Client: What is the target, and where does the binder sit on it?

Consultant: It is GDP-mannose pyrophosphatase from Arcobacteraceae, possibly just one domain of it. The site spans strands, a helix and nearby loops, with hydrophobic side chains among charged and polar ones. Every structure and binding outcome here is computed, and none is measured.

Client: The target sequence is: MLKIVYENNWFSVAKEENWHYLIEKNSNNGAVVLILEENKNFILIKNYRKAIDKITIELPRGYGEINENSLEAAIREAYEETGYKINKTNIYKLGSINPNSAILSSTIDIFFAKVSAKDRIKKSDSEVIEIVKIDKNDINQFVINGVIKDSFTLSALYLYNLKYRN

The starting minibinder, of 74 residues, is: MSEELKELYERVAENLTERILEAKEDDPYQQVYISLYAKVFKAAEIDEEKAREIVEEAENASDEEMKEILKKFS

The predicted pose of the binder on its target:
Amino acid sequence: MLKIVYENNWFSVAKEENWHYLIEKNSNNGAVVLILEENKNFILIKNYRKAIDKITIELPRGYGEINENSLEAAIREAYEETGYKINKTNIYKLGSINPNSAILSSTIDIFFAKVSAKDRIKKSDSEVIEIVKIDKNDINQFVINGVIKDSFTLSALYLYNLKYRN
Amino acid sequence: MSEELKELYERVAENLTERILEAKEDDPYQQVYISLYAKVFKAAEIDEEKAREIVEEAENASDEEMKEILKKFS
Repeated sequence: MLKIVYENNWFSVAKEENWHYLIEKNSNNGAVVLILEENKNFILIKNYRKAIDKITIELPRGYGEINENSLEAAIREAYEETGYKINKTNIYKLGSINPNSAILSSTIDIFFAKVSAKDRIKKSDSEVIEIVKIDKNDINQFVINGVIKDSFTLSALYLYNLKYRN
Repeated sequence: MSEELKELYERVAENLTERILEAKEDDPYQQVYISLYAKVFKAAEIDEEKAREIVEEAENASDEEMKEILKKFS
């Protein structure tokens, strides 16, 4: 029988017999977006992750809001976190992942988007979000050497490579 | 690869990584650090002597010297 042993605004911890897992609230329609600018640079962000106490280089991502599908979430998260305004005709679904099916309930959709430099609308404002541009031909070196370890980012790069780099 | 060369790669890689993380997105040298990082490790896959040259020059290079290194080994 399912029992909730902890709950906050973001997730519940469920116990079912000997199994424990997180039921992530609003995890439906979550998205990760791989942005390629000018067919040259992937757009990543620098983000501090409390759980590992480190600054990561990772792709923009987040959960969908109420009445938002994953495509809409991808476009919104990209704008909020990088300042790039993505046209719906230039974004494509690459696939989906279960980030950690042993303890997380979520399925996250992965998108690829093409942009130009002029599509970045909010660059200079509060400087809340720091982006990093990495040449698509160089990104593998950051993965191989462990500078990029974020699982969503690695998954997106793999799916992108399967479709476009073969 | 010798242990000494491996340690040199690690020091250069760590230094460049720190600079990438510290640099603001409008820092004119951030792309230099990123490109040099990628070039060092691409060279190491193909030609260890060329890679050694790059890392030895990069270890204590100033930002402007890093631009010269990137240009020299393009």

The first trial changes the binder's Ile34 to Tyr and Glu45 to Tyr. Does that improve or worsen binding?

Consultant: Both sit in helix 2, where Ile34 rests against target Ile134 and Phe142, and Glu45 hydrogen-bonds to target Gln141. The pair greatly worsens predicted binding. The variant has no reliable placement, so crowding by a tyrosine is only a guess.

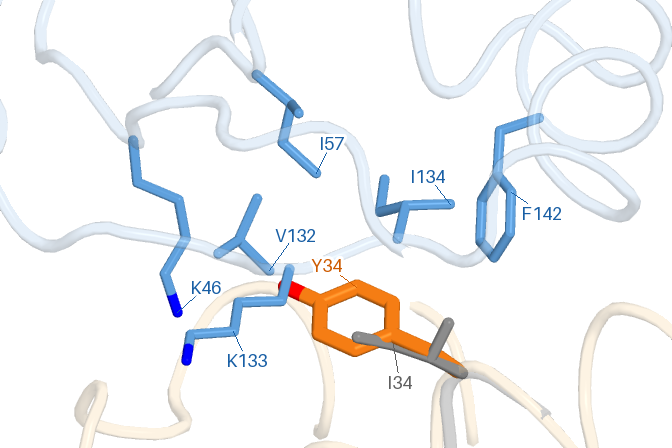
Ile34 to Tyr near target Ile134 and Phe142, with the old side chain gray, the new one orange and target residues blue. Throughout, dashed lines are the polar contacts of just the one model drawn; only those that persist from model to model count as bonds in the text.

Client: Summarise the consequence of Glu25 to Tyr with Glu45 to Pro.

Consultant: Glu25, in the binder's loop, forms a salt bridge with target Arg120 and hydrogen bonds with target Glu130 and Ile131; Glu45 reaches target Gln141. Predicted binding is sharply reduced, with no dependable pose. Losing the salt bridge could matter, as could proline straining helix 2.

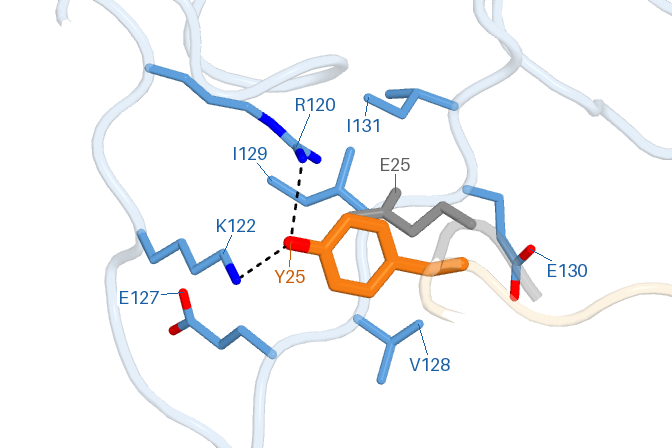
Glu25 to Tyr beside target Arg120, Glu130 and Ile131.

Client: Is binding preserved with Glu22 to Gln, Ile34 to Val and Lys42 to Ile?

Consultant: Glu22, in helix 1, grazes target Lys46, and Ile34 meets target Ile134 and Phe142. Lys42, in helix 2, bonds to target Asn137 and Asp138. Predicted binding is essentially preserved. Val34 keeps both partners, suggesting a smaller branched residue fits. Ile42 loses those bonds, though a new salt bridge from binder Asp26 to target Lys123 may compensate. The starting design remains the current lead.

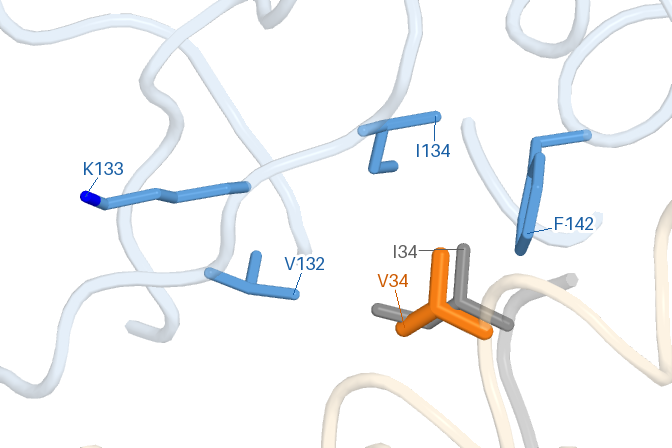
Ile34 to Val against target Ile134 and Phe142.

Client: With Thr17 to Tyr, Glu22 to Asp and Glu25 to Asn, would binding suffer?

Consultant: On the target, helix 1's Thr17 touches Val147, Glu22 brushes Lys46, and Glu25 pairs with Arg120. Yes, binding is expected to suffer. Tyr17 and Asp22 keep similar contacts, while Asn25 bonds to the target backbone at Ile129 and Ile131 but forms no salt bridge. The missing charge is a plausible cause.

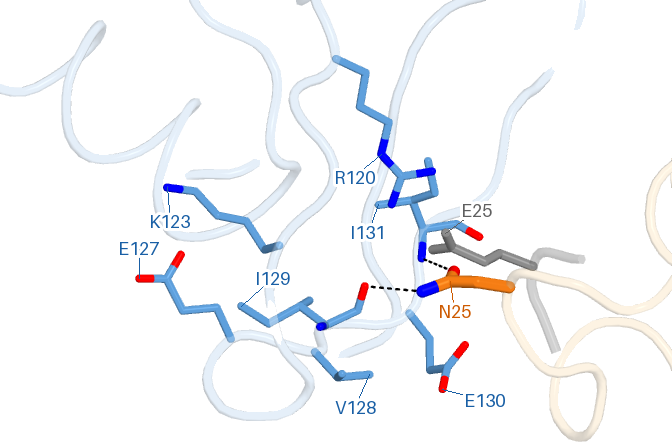
Glu25 to Asn near target Arg120, Ile129 and Ile131.

Client: Characterise the effect of Thr17 to Ala, Phe41 to Ser and Lys42 to Asn.

Consultant: Thr17 meets target Val147, Phe41 in helix 2 covers target Gln141 and Asn145, and Lys42 pairs with target Asp138. The predicted effect is neutral, and the changes are not kept. Ala17 and Asn42 hardly reach the target, but Ser41 hydrogen-bonds to both of Phe41's partners, and binder Asp26 pairs with target Lys123. Gains may offset losses.

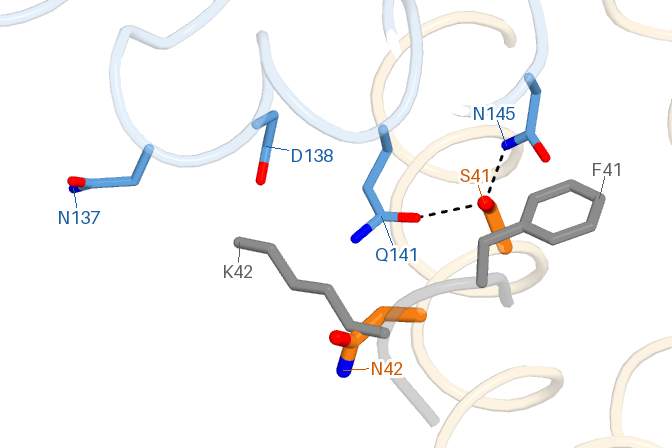
Phe41 to Ser and Lys42 to Asn facing target Asp138, Gln141 and Asn145.

Client: Do Ile34 to Phe and Phe41 to Arg improve or worsen binding?

Consultant: Ile34 lies on target Ile134 and Phe142, and Phe41 on target Gln141 and Asn145. Modelled binding is far worse, and no trustworthy pose emerges. A ring may be too bulky at position 34, but the arginine could also contribute.

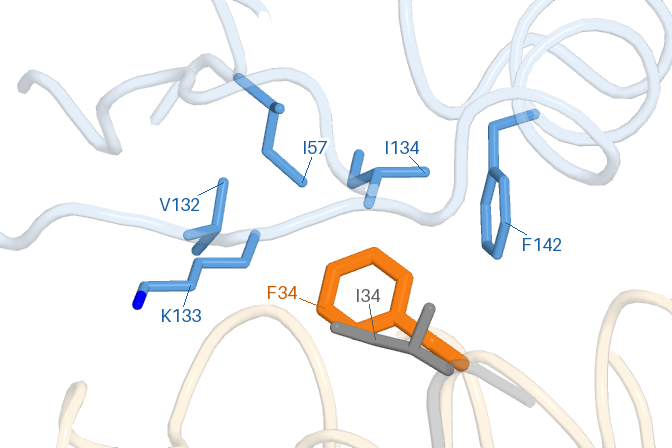
Ile34 to Phe among target Val132, Ile134 and Phe142.

Client: What is the consequence of Ile20 to Glu with Ile34 to Arg?

Consultant: Both isoleucines contact target Phe142, and Ile20, in helix 1, also bonds through its backbone to target Lys46. Predicted binding falls steeply, leaving the binder's position uncertain. Burying charges against a hydrophobic patch is probably costly, because they must shed their water.

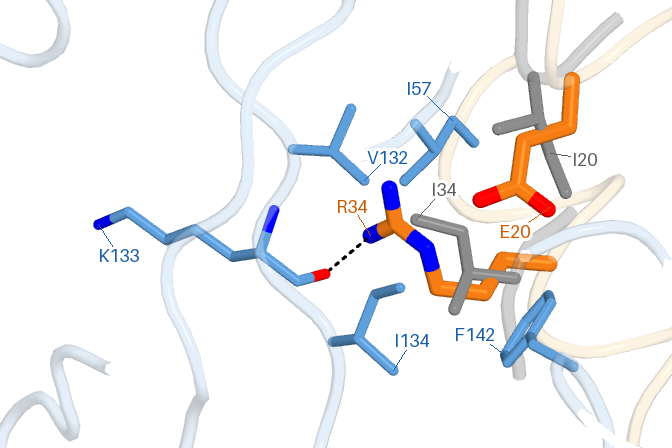
Ile34 to Arg and Ile20 to Glu around target Ile57, Ile134 and Phe142.

Client: Is binding preserved with Lys24 to Arg, Gln30 to Asn and Ile34 to Tyr?

Consultant: The loop's Lys24 skims target Glu130, helix 2's Gln30 skims target Lys46, Ile131 and Val132, and Ile34 occupies the hydrophobic patch. No, predicted binding is reduced. Arg24 gains a salt bridge to target Glu130, while Asn30 loses touch. Tyr34 is accommodated this time, adding target Val132, but binder Thr17 and Ile20 lose their packing. The ring may push helix 1 aside.

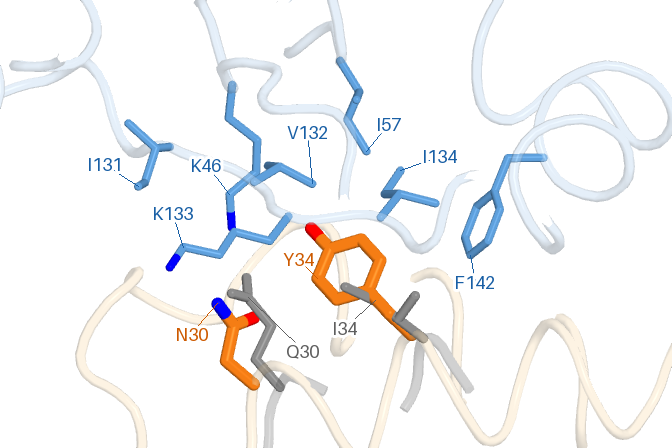
Ile34 to Tyr and Gln30 to Asn near target Val132, Ile134 and Phe142.

Client: Would binding suffer with Leu21 to Phe and Ala38 to Val?

Consultant: Leu21, in helix 1, touches target Ile57 and bonds through its backbone to target Lys46. Ala38, in helix 2, touches target Asp138. No, predicted binding holds steady. Phe21 adds target Ile55, Thr56 and Val147, and Val38 adds target Phe142, but binder Ile34, Lys42 and Glu45 give up contacts. It looks like an even trade, and the current lead stands.

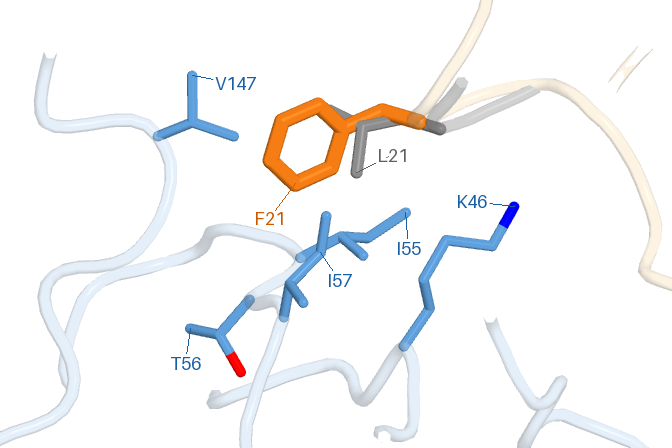
Leu21 to Phe beside target Ile55, Ile57 and Val147.

Client: Characterise Ala38 to Tyr with Phe41 to Tyr.

Consultant: Both face the target's helix, Ala38 at Asp138 and Phe41 at Gln141 and Asn145. The prediction is unfavourable: binding suffers. Both tyrosines engage target Gln141, Tyr41 with a hydrogen bond, yet binder Leu21 loses its bond to target Lys46 and Ile34 leaves target Ile134. Added bulk at position 38 may shift the binder.

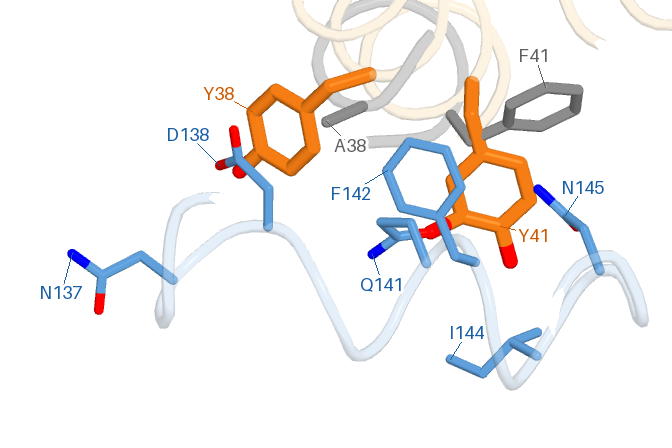
Ala38 to Tyr and Phe41 to Tyr along target Asp138, Gln141 and Asn145.

Client: Is binding better or worse with Lys24 to Tyr, Gln30 to Tyr and Ile34 to Leu?

Consultant: Lys24 and Gln30 make only glancing contacts, while Ile34 sits on target Ile134 and Phe142. Computed binding is worse. Tyr24 stays marginal and Tyr30 bonds to target Lys46. Leu34 exchanges target Ile134 for Val132, and binder Thr17 and Ile20 again lose their packing. Shape may matter at position 34 as well as size.

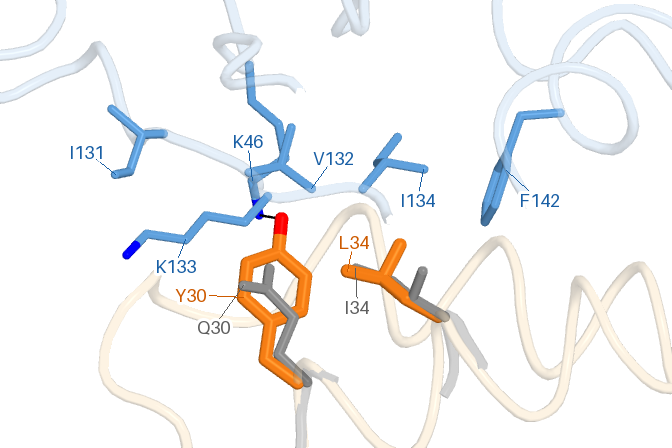
Ile34 to Leu and Gln30 to Tyr near target Lys46, Val132 and Phe142.

Client: Summarise the consequence of Leu21 to Met with Met66 to Leu.

Consultant: Leu21 contacts target Lys46 and Ile57, whereas Met66, in helix 4, has no lasting contact. Predicted binding is enhanced, and this variant becomes the current lead. Met21 keeps the same partners and Leu66 stays off the interface, so the contacts don't explain the gain.

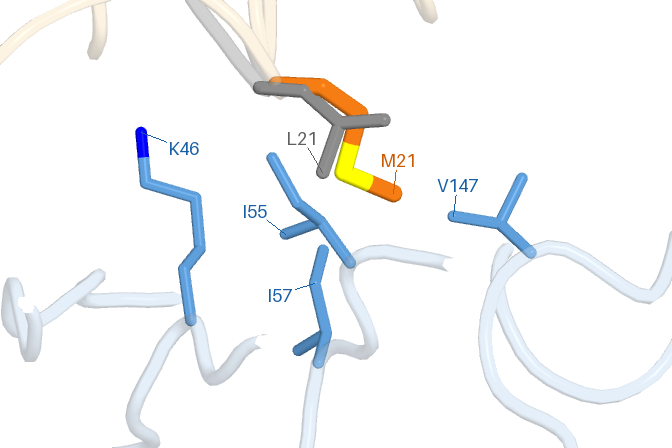
Leu21 to Met beside target Lys46 and Ile57.

Client: Is binding preserved on adding Tyr37 to Phe and Phe41 to Met?

Consultant: Tyr37, in helix 2, leans on target Phe142 and Val147, and Phe41 on target Gln141 and Asn145. It is preserved and improved in the prediction, so both changes join the current lead. Phe37 adds target Asn145, and Met41 retains its predecessor's partners. Dropping the hydroxyl may suit this hydrophobic surface, or flexible methionine may fit more easily.

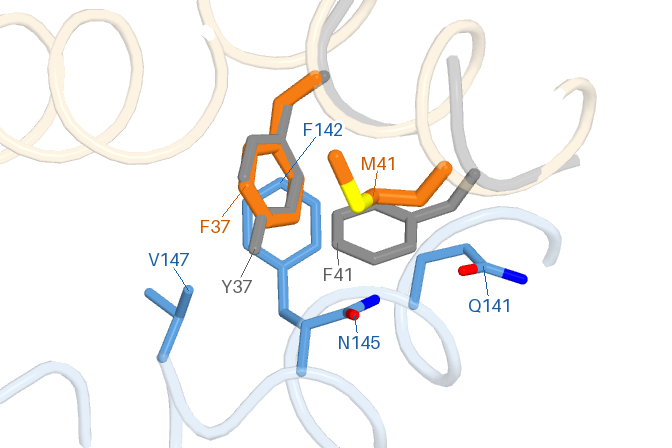
Tyr37 to Phe and Phe41 to Met against target Gln141, Phe142, Asn145 and Val147.

Client: Would binding suffer with Glu22 to Gln, Glu25 to Lys and Phe37 to Leu?

Consultant: Glu22 grazes target Lys46, Glu25 pairs with target Arg120, and Phe37 spans target Phe142, Asn145 and Val147. Yes, modelled binding suffers. Gln22 brushes target Ile55, Lys25 trades the loop's bonds for one to the backbone of target Ser124, and Leu37 keeps only target Phe142. Charge reversal and reduced packing are both plausible causes.

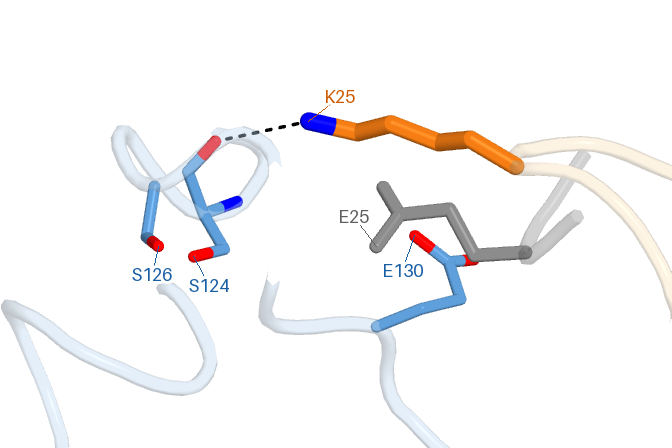
Glu25 to Lys near target Ser124 and Glu130, with the old binder laid onto the new pose.

Client: Characterise Ile20 to Asp, Lys24 to Asn and Ala38 to Ile.

Consultant: Ile20 contacts target Lys46 and Phe142, Lys24 skims target Glu130, and Ala38 meets target Asp138. The predicted effect is strongly unfavourable, with no convincing pose. As with glutamate earlier, an acid at position 20 probably suits the target's aromatic ring poorly, though neither trial isolates it.

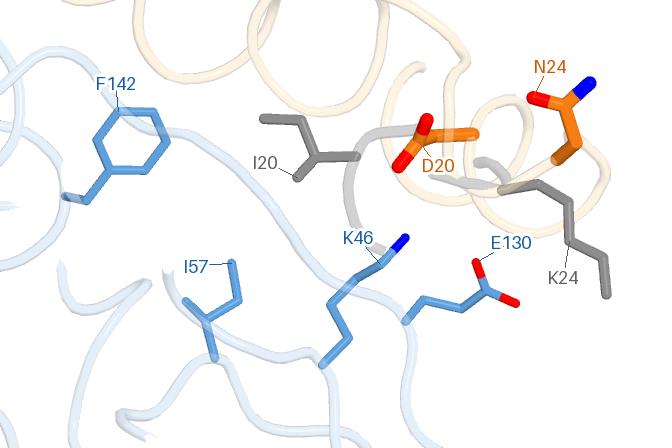
Ile20 to Asp and Lys24 to Asn near target Lys46, Glu130 and Phe142, with the variant laid onto the earlier design's pose.

Client: Do Met21 to Arg and Ala23 to Leu improve or worsen binding?

Consultant: Met21 touches target Ile57, and both it and the loop's Ala23 bond through their backbones to target Lys46. Predicted binding worsens greatly, and the binder cannot be placed with confidence. Arginine may be repelled by that lysine, or leucine may crowd the loop.

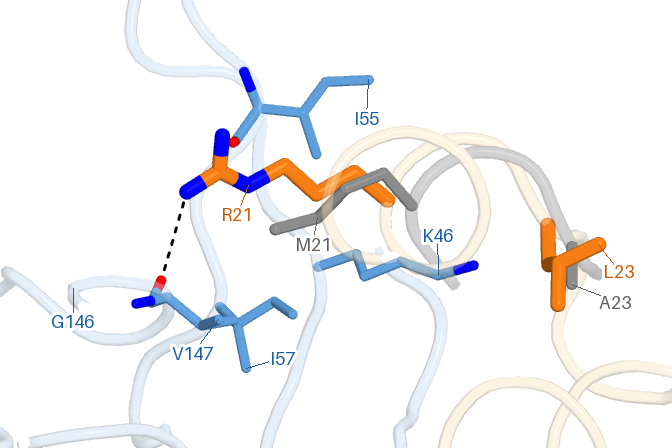
Met21 to Arg and Ala23 to Leu around target Lys46, Ile55 and Ile57.

Client: Summarise the consequence of Asn15 to Asp, Met21 to Leu and Glu22 to Tyr.

Consultant: In helix 1, Asn15 has no stable contact, Met21 meets target Lys46 and Ile57, and Glu22 just reaches target Lys46. Predicted binding is enhanced, making this the current lead. Tyr22 settles against target Ile55, and Asp15 stays clear. Leu21 keeps target Ile57 but loses the bond to target Lys46, which binder Gln30 now engages. The tyrosine's hydrophobic contact may help, though it isn't tested alone.

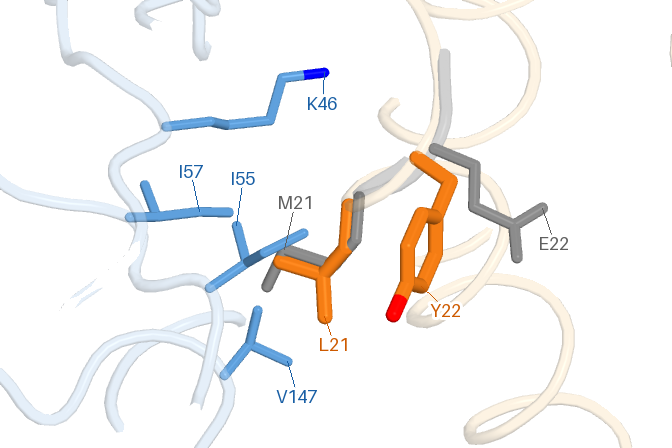
Met21 to Leu and Glu22 to Tyr beside target Lys46, Ile55 and Ile57.

Client: Which design is best overall?

Consultant: That last variant, with this sequence: MSEELKELYERVAEDLTERILYAKEDDPYQQVYISLFAKVMKAAEIDEEKAREIVEEAENASDEELKEILKKFS

It carries Asn15 to Asp, Glu22 to Tyr, Tyr37 to Phe, Phe41 to Met and Met66 to Leu, with Leu21 restored. Its predicted binding is far better than the starting design's, and its interface is modelled with confidence.

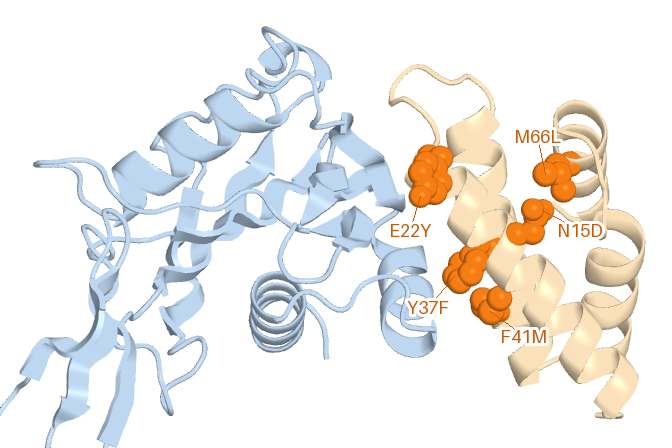
The final complex, with the target pale blue, the binder pale orange and side chains that differ from the start as orange spheres.

Client: So what does this target want from a binder?

Consultant: The predictions favour a hydrophobic centre, with binder Ile20, Ile34 and Phe37 around target Phe142. Position 34 suits isoleucine or valine, which both branch close to the backbone. Nearby, they favour leucine or methionine at 21 against target Ile57, and perhaps tyrosine at 22 against target Ile55. Polar anchors complete the interface: binder Glu25 pairs with target Arg120, and the backbones of Ile20 and Ala23 bond to target Lys46. Binder positions 41 and 42 look more tolerant, with methionine and lysine in the best design.

The predictions disfavour charges at binder positions 20, 21 and 34, rings or leucine at 34, anything larger than valine at 38, and replacing Glu25. Because every trial combines changes, these preferences are inferences, but added contacts seem to help little when the central packing is disturbed.